# Side-chain substitutions in a minibinder against an ABC transporter ATP-binding protein

The starting design is a helical minibinder of 91 residues that rests its first, second and fifth helices against a bacterial ABC transporter ATP-binding protein. All structures and binding outcomes here are computed predictions, not experimental measurements.

Target sequence: MIEIKNLNKEINNKEILTNICFEIYKGDFVSVIGPSGSGKTTLLNILLLIIDKTSGSYNFNGKNIDEIKFDNNEVIKFRQNIGIMSSLSQLLPNINVKQNIMLPATIFEEERSKDYEKLISQLNIKKIQNNSISSLSSGEKQRVLLARALILSPLLLIADEPTANLDNNNALKIGDIMSDLNEENKTTIIIATHDDKISNKTKSILKIENGNLSKEI

Starting design: NVLGELLFRLQIEGSPIREPIEEGFAALQKGEISEELVAEFLELLRKLGELPVNDEELEKIARKIREKAKTPKEFVKALEKAVKEVKKKKQ

Modelled complex:
Amino acid sequence: MIEIKNLNKEINNKEILTNICFEIYKGDFVSVIGPSGSGKTTLLNILLLIIDKTSGSYNFNGKNIDEIKFDNNEVIKFRQNIGIMSSLSQLLPNINVKQNIMLPATIFEEERSKDYEKLISQLNIKKIQNNSISSLSSGEKQRVLLARALILSPLLLIADEPTANLDNNNALKIGDIMSDLNEENKTTIIIATHDDKISNKTKSILKIENGNLSKEI
Amino acid sequence: NVLGELLFRLQIEGSPIREPIEEGFAALQKGEISEELVAEFLELLRKLGELPVNDEELEKIARKIREKAKTPKEFVKALEKAVKEVKKKKQ
Repeated sequence: MIEIKNLNKEINNKEILTNICFEIYKGDFVSVIGPSGSGKTTLLNILLLIIDKTSGSYNFNGKNIDEIKFDNNEVIKFRQNIGIMSSLSQLLPNINVKQNIMLPATIFEEERSKDYEKLISQLNIKKIQNNSISSLSSGEKQRVLLARALILSPLLLIADEPTANLDNNNALKIGDIMSDLNEENKTTIIIATHDDKISNKTKSILKIENGNLSKEI
Repeated sequence: NVLGELLFRLQIEGSPIREPIEEGFAALQKGEISEELVAEFLELLRKLGELPVNDEELEKIARKIREKAKTPKEFVKALEKAVKEVKKKKQ
């Protein structure tokens, strides 16, 4: 699915990422770990085409992403293949749970009623689908955000610190749900996290230290 | 899809344009295609550089959308068409 070769990123003459090489296969469940400022977010932003790499190659499903310019419809089309969830993601407060989850389907003009029913079952949110956002627990809000990220059946889910604002019990539940989605739906998932409870559920770990990649177990 | 770009920005950006995007998407999801909704989305797209038009062109586009788009699906299609046409002329 993802092939990164000799990826380098400089910002203001500082090397943020140095010679990053890795592959992510379809159905992988991968965590990216490392201290704050190590380059995790920079790596994810390159994968999402938010920022340009300085050098190296990036292939997605056998396509050379280096041929895509950030300012055209190809970037938007590429990002449609990627579900995004982060600690900064928020639900729209003035519409209910179902309306939040289905929003991407409305925007991209896709019929997703069957996918919706499957997701609310897998995430155990069927009972709250008509609730207002203000009535939800923090754990319920994160499940609804995850459903919204997945409603278009993306090829890849990128989650940037998805449990950063959750207590231990809710973080474990989100981790279990993501593990189940990877197993049941074969969804490819990349999680940037510093939380061992989450990274221990992933199949592989990419550790970034001072802009360099190492792989733990 | 320009609305897809707004959704993407909503998911990764913490603040500066969040409230107008949220209000517009909420109205869209409720099926409330009002004159105000059309005007707000078009102005937002212009401020983001996705719709490089003057006030006169913007109003002409707004009128076309209001006349043709009664459902959220029709609004999304009409908006995408308008943006594509503007970008072709401004190349």

On binder helix 1, F8 and I12 meet target I50, L3 and L7 lie against target I107, and E5 forms a salt bridge with target R79. Helix 2 covers target residues between L92 and I107, while helix 5 reaches target I107 and E109. Each variant is compared with the baseline, the best design up to that point.

## Q29M

Methionine replaces Q29 in binder helix 2. The glutamine lies against target I95, Q99 and L103, and hydrogen-bonds to T106 and the backbone of Q99.

The variant scores above the starting design and becomes the baseline. M29 gives up the bond to T106 but packs against target I95, Q99, M102, L103 and T106, with its own backbone bonded to Q99. Binder L7 also gains contact with target L103. A flexible, nonpolar side chain probably suits this largely hydrophobic patch better than an amide does.

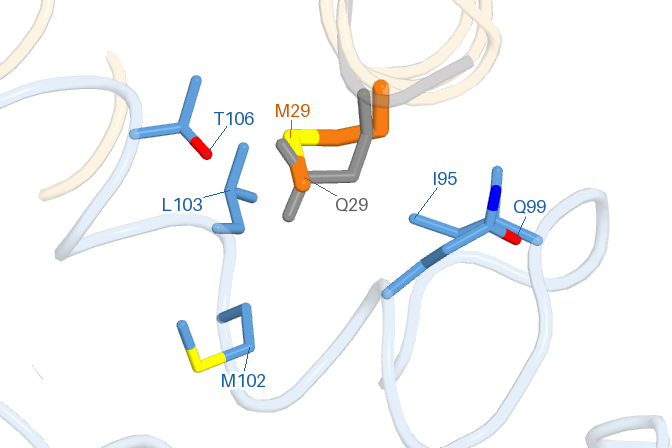
Q29M, with the old side chain in gray, the new one in orange, and target I95, Q99, M102, L103 and T106 in blue. Only one of the repeated predictions is pictured each time, with dashes for its possible hydrogen bonds; only those that persist from model to model count as bonds in the text.

## Q11P

Binder Q11, in helix 1, makes a backbone hydrogen bond to target S89. This variant changes it to proline.

Predicted affinity is far lower, and Q11 stays. The variant cannot be placed reliably on the target, so its contacts are unknown. Proline lacks an amide hydrogen and restricts the backbone, which may distort this part of the helix.

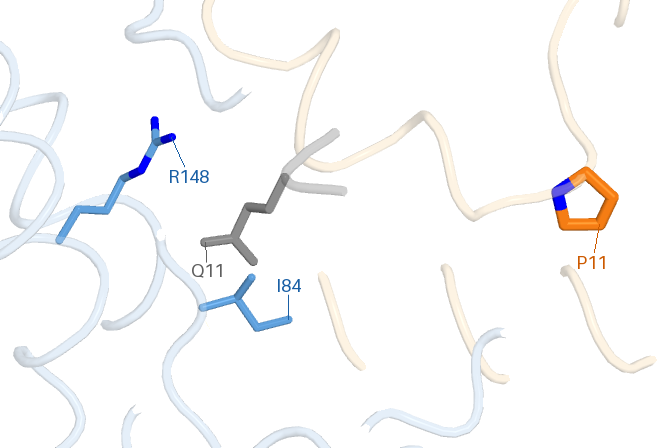
Q11P, laid onto the earlier design's pose, beside target I84 and R148.

## F8Y

Tyrosine adds a hydroxyl to binder F8, a helix 1 residue that sits among target I50, R79 and I84.

By the score, the variant is inferior, and it is set aside. Y8 keeps those neighbors and adds a hydrogen bond to the backbone of target L48. One possible explanation is that the bond does not repay the cost of stripping water from the hydroxyl.

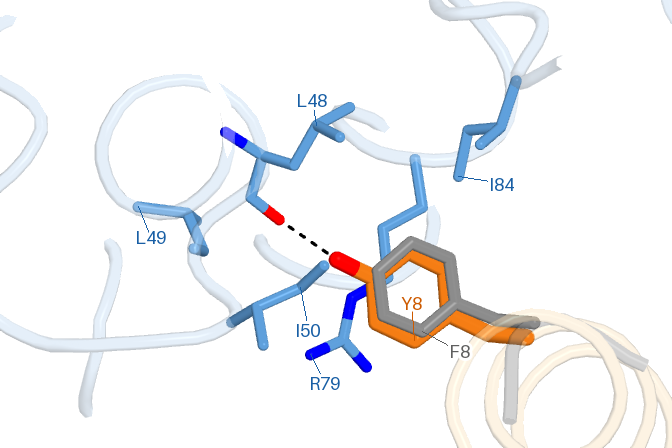
F8Y among target L48, L49, I50, R79 and I84.

## A27K

Binder A27, in helix 2, has no consistent contact with the target. Here it becomes lysine.

Predicted affinity is higher, and K27 joins M29 in the baseline. The lysine makes no lasting target contact either, so the interface does not explain the gain. An effect on the binder's surface charge or helix stability is conceivable.

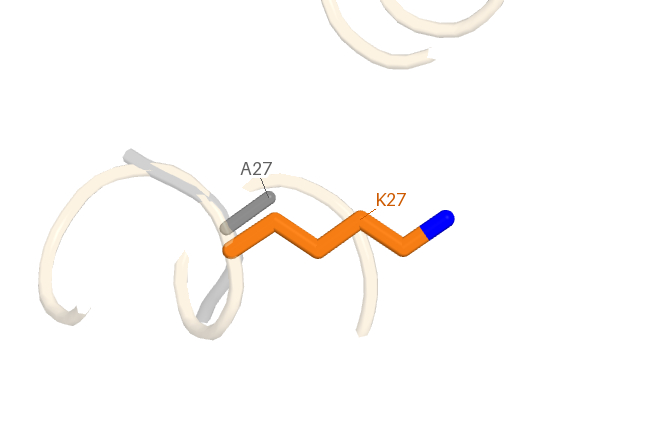
A27K, with no target residue near enough to be drawn.

## F8Y in the K27 background

Tyrosine now replaces binder F8 in the design carrying K27, where the phenylalanine still contacts target I50, R79 and I84.

The variant scores below the baseline, and F8 is retained. Y8 again bonds to the backbone of target L48 and touches R79 and I84, but this time it loses I50. The agreement between backgrounds suggests that the site prefers a ring without a polar tip.

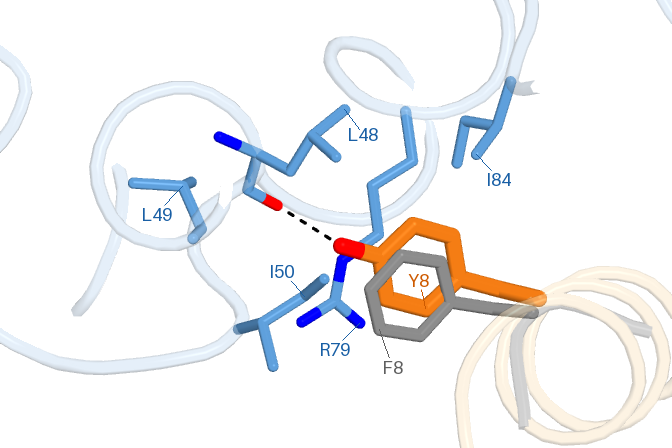
F8Y beside target L48, L49, I50, R79 and I84.

## A26G and E80K

Two binder substitutions come together. A26 in helix 2, which only grazes target L92 and I95, becomes glycine. E80 in helix 5, which has no stable target partner, becomes lysine.

The pair is superior by the score, and both are carried forward. G26 remains at the fringe of the interface, while K80 forms a salt bridge with target E109. Binder N1, M29 and K77 lose their packing against target F108, M102 and E109, respectively. Reversing a negative charge near E109 is a plausible source of the gain, but neither substitution is tested alone, so the credit cannot be assigned.

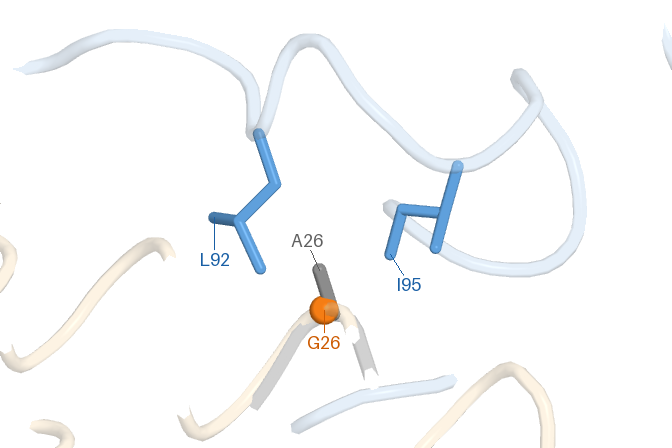
A26G next to target L92 and I95.

## E13F

In the loop after helix 1, binder E13 makes only glancing contact with target L88. Phenylalanine takes its place.

The variant scores far below the baseline and is dropped. F13 reaches target I50, and binder N1 regains target F108, so added contact alone is a poor guide here. Losing the charge, or fitting a bulky ring into the loop, may cost more than the packing returns.

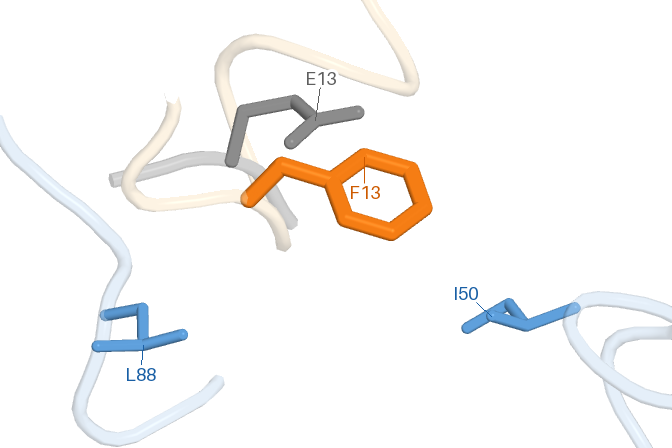
E13F with target I50 and L88.

## Q11P in the G26, K27 and K80 background

Proline replaces binder Q11 in the current baseline, where the glutamine's backbone hydrogen bond goes to target S86.

This variant is far inferior by the score and is not kept. P11 preserves the S86 bond and lies against target I84 and S89. Nearby, binder L7 gains target I107 and F8 gains target L48, while binder L10 loses target L92. These shifts are consistent with proline changing how helix 1 sits.

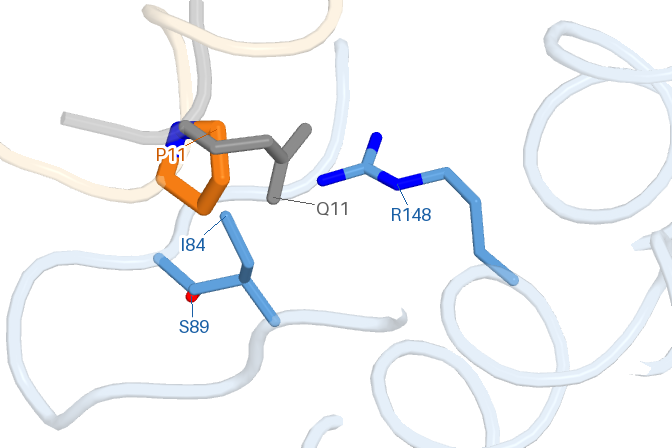
Q11P near target I84, S89 and R148.

## K77R

Arginine replaces binder K77, a helix 5 residue that just brushes target E109.

Predicted affinity is about the same, and the baseline keeps lysine. R77 forms a salt bridge with E109, and binder N1 picks up target F108. Since binder K80 already pairs with E109, another positive partner may have little to add.

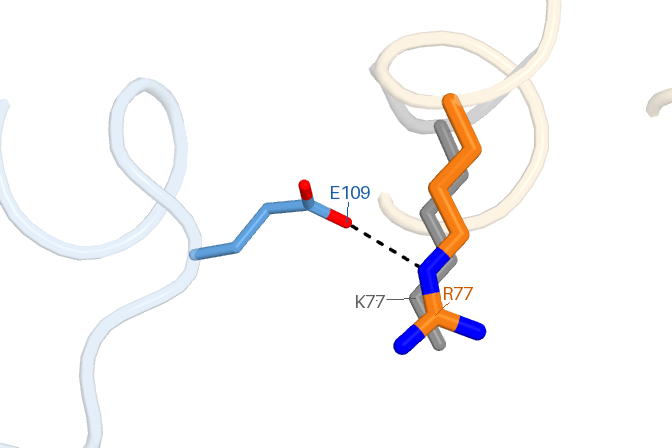
K77R beside target E109.

## V76I

Binder V76, in helix 5, rests on target I107 and E109. Isoleucine enlarges it by one carbon.

The variant scores roughly level with the baseline, so valine remains. The isoleucine keeps target E109 and trades I107 for T106, while binder N1 and K77 gain packing with target F108 and E109, respectively. The site appears to tolerate a slightly larger branched hydrocarbon without rewarding it.

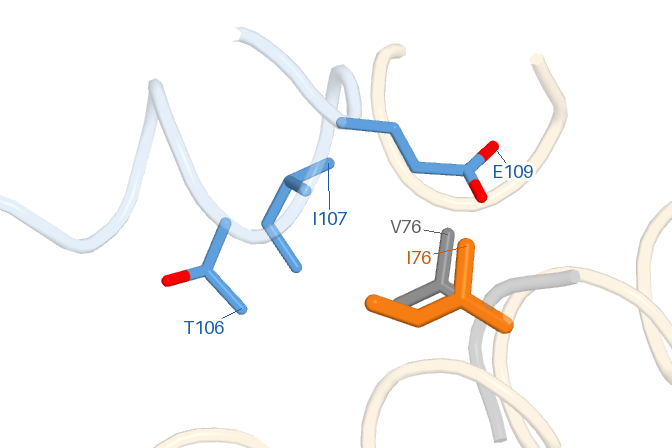
V76I with target T106, I107 and E109.

## E13D

Aspartate shortens binder E13, the loop residue at the edge of target L88, while preserving its charge.

Predicted affinity is lower, and the substitution is discarded. D13 has no persistent target contact, and binder L7 and L10 lose target F108 and L92, respectively. Charge alone is evidently insufficient. Taken with E13F, this suggests that the loop benefits from glutamate's combination of reach and polarity.

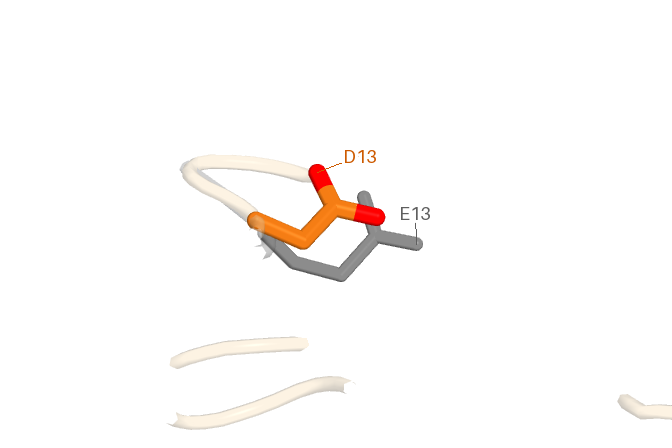
E13D, with no target residue within drawing range.

## Q11T

Threonine is substituted for binder Q11, whose backbone bonds to target S86.

The result is inferior by the score, leaving the baseline unchanged. T11 touches target I84 but lacks the S86 bond, and binder L7 loses target F108. Threonine branches close to the backbone and is less favorable in helices than glutamine, which may disturb the local geometry.

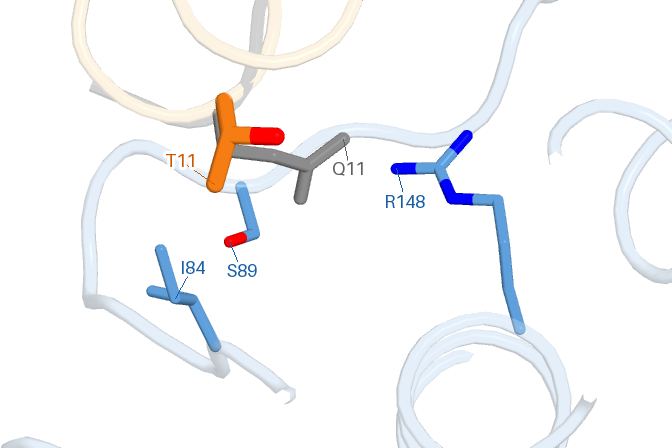
Q11T near target I84, S89 and R148.

## V76Q

Binder V76, in contact with target I107 and E109, becomes the longer, polar glutamine.

The variant scores below the baseline and is not adopted. Q76 hydrogen-bonds to the backbone of target T106, but the valine's packing is gone, as is the backbone bond from binder M29 to target Q99. The new polar contact seems a poor exchange for a nonpolar fit.

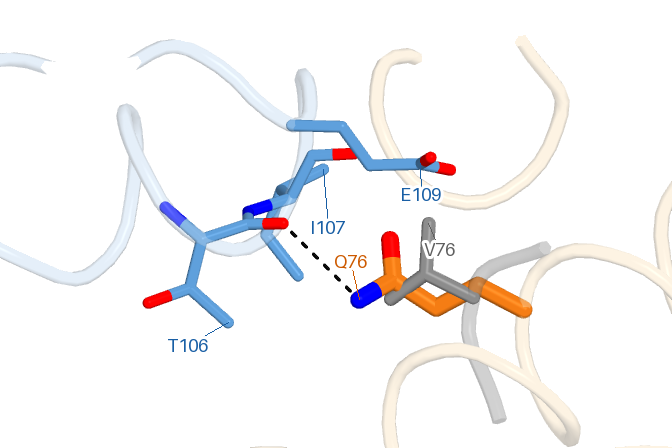
V76Q beside target T106, I107 and E109.

## V2F and F8Y

Both substitutions lie in binder helix 1. V2, which has no regular target contact, becomes phenylalanine, and F8, set against target I50, R79 and I84, becomes tyrosine.

Predicted affinity is far lower, and neither is kept. The modelled placement is too uncertain to interpret contacts. F8Y alone is unfavorable in earlier backgrounds, so the larger loss may reflect an added penalty from V2F or from the combination.

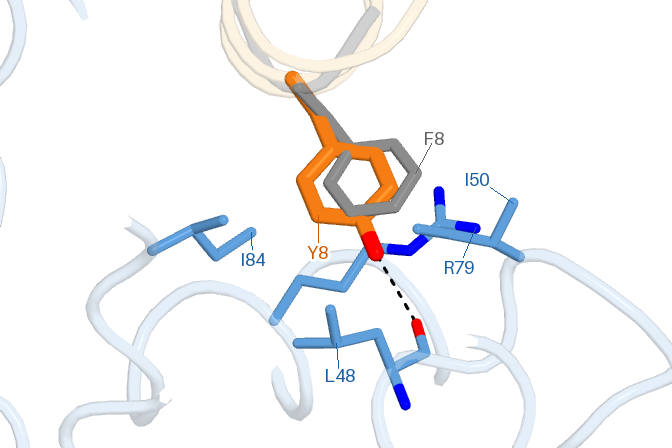
F8Y with target L48, I50, R79 and I84.

## Q11W

Tryptophan, the largest side chain, replaces binder Q11 at the site of its backbone bond to target S86.

The variant scores far below the baseline, which retains glutamine. W11 contacts target I84, P104 and R148, but the S86 bond disappears and binder L7 loses target F108. The ring may displace the helix. Proline, threonine and tryptophan all add packing here and all fare worse, suggesting that helix geometry matters more.

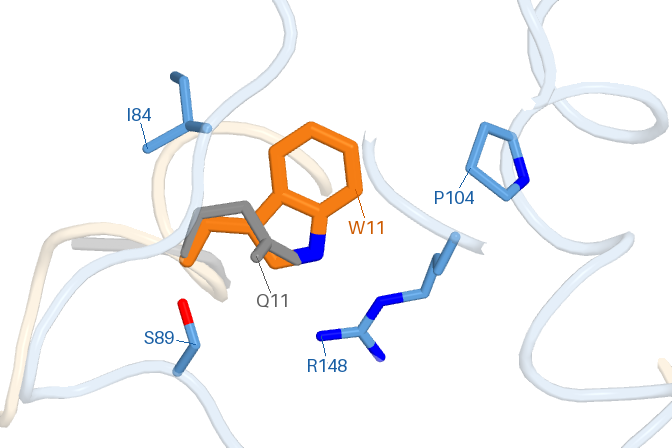
Q11W among target I84, S89, P104 and R148.

## K30R

Binder K30, in helix 2, lies along target N94 and I95 and hydrogen-bonds to the N94 backbone. It is changed to arginine.

By the score the two designs are about equal, and K30 stays. R30 keeps the hydrogen bond and the I95 contact, though not the packing on N94. Either long, basic side chain seems able to serve.

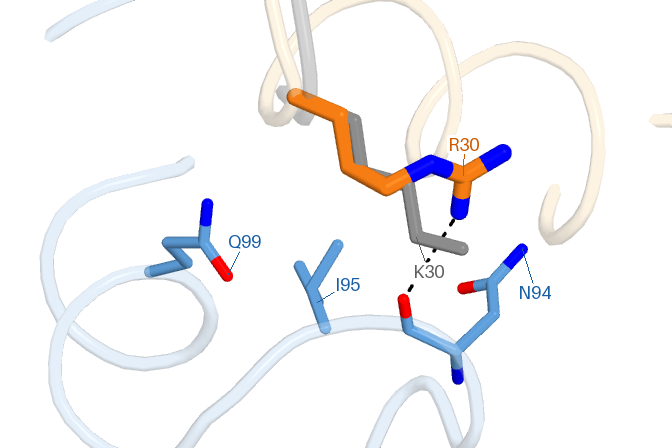
K30R with target N94, I95 and Q99.

## V76T

Threonine swaps one methyl group of binder V76 for a hydroxyl, where the valine meets target I107 and E109.

Predicted affinity is far lower, and valine is retained. T76 hydrogen-bonds to target E109 but loses the valine's packing. Binder L7 and L10 also lose target F108 and L92, although binder N1 gains F108 and the backbone of binder K77 bonds to E109. Because threonine and valine are similar in shape, polarity is the likely cause, in keeping with the isoleucine and glutamine variants.

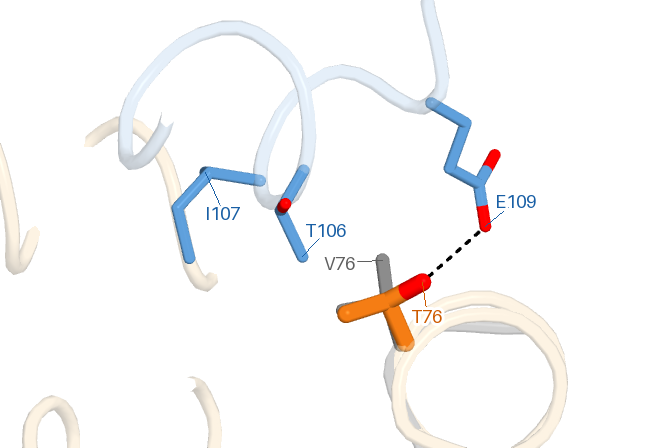
V76T next to target T106, I107 and E109.

## L10W

Binder L10, in helix 1, leans on target L92. This variant places tryptophan there.

It is inferior by the score, so leucine stays. W10 keeps L92 and extends to target Q90 and R148, while binder N1 and K77 gain target F108 and E109. However, binder L7 loses F108, and binder Q11 loses its bond to target S86. The larger ring may win its contacts at the expense of its neighbors' fit.

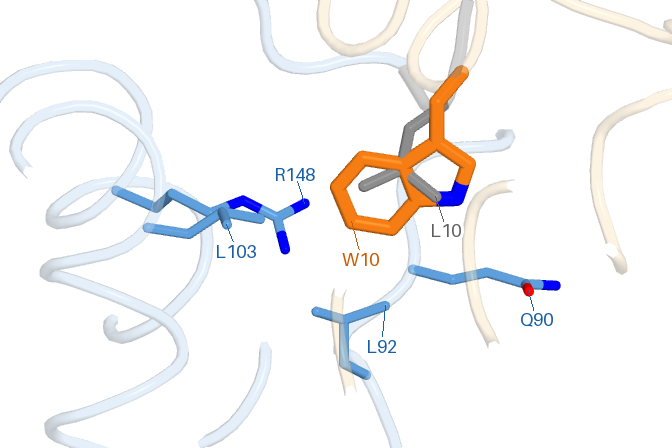
L10W among target Q90, L92, L103 and R148.

## The final design and what the target favors

The best design carries Q29M, A27K, A26G and E80K. It scores far above the starting design, and its interface is predicted with confidence.

Final sequence: NVLGELLFRLQIEGSPIREPIEEGFGKLMKGEISEELVAEFLELLRKLGELPVNDEELEKIARKIREKAKTPKEFVKALKKAVKEVKKKKQ

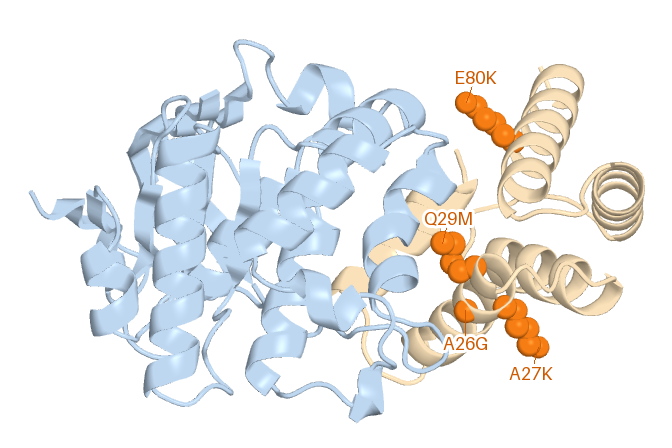
The final complex, with the target in pale blue, the binder in pale orange, and side chains that differ from the start as orange spheres.

The predictions favor a hydrophobic interface spread over three binder helices. Position 8 suits phenylalanine against target I50, R79 and I84, with binder I12 alongside. Binder L3, L7 and F25 cover the target patch of L103, P104, I107 and F108, and binder L10 meets target L92. Position 29 favors methionine against target I95, L103 and T106, while position 76 calls for a branched hydrocarbon, either valine or isoleucine.

Polar contacts surround this core. Binder E5 pairs with target R79, and binder K80 with target E109. Binder N1, R18 and K30 bond to the target backbone at I107, L88 and N94, with arginine about as good at position 30. Glutamine at binder position 11 and glutamate at 13 are preferred over every alternative tried.

The predictions disfavor a hydroxyl on the ring at position 8, polar side chains at 76, proline or threonine at 11, aspartate at 13, and bulky aromatics at 10, 11 or 13. On this surface, an added contact is not expected to raise affinity if it disturbs the fit already in place.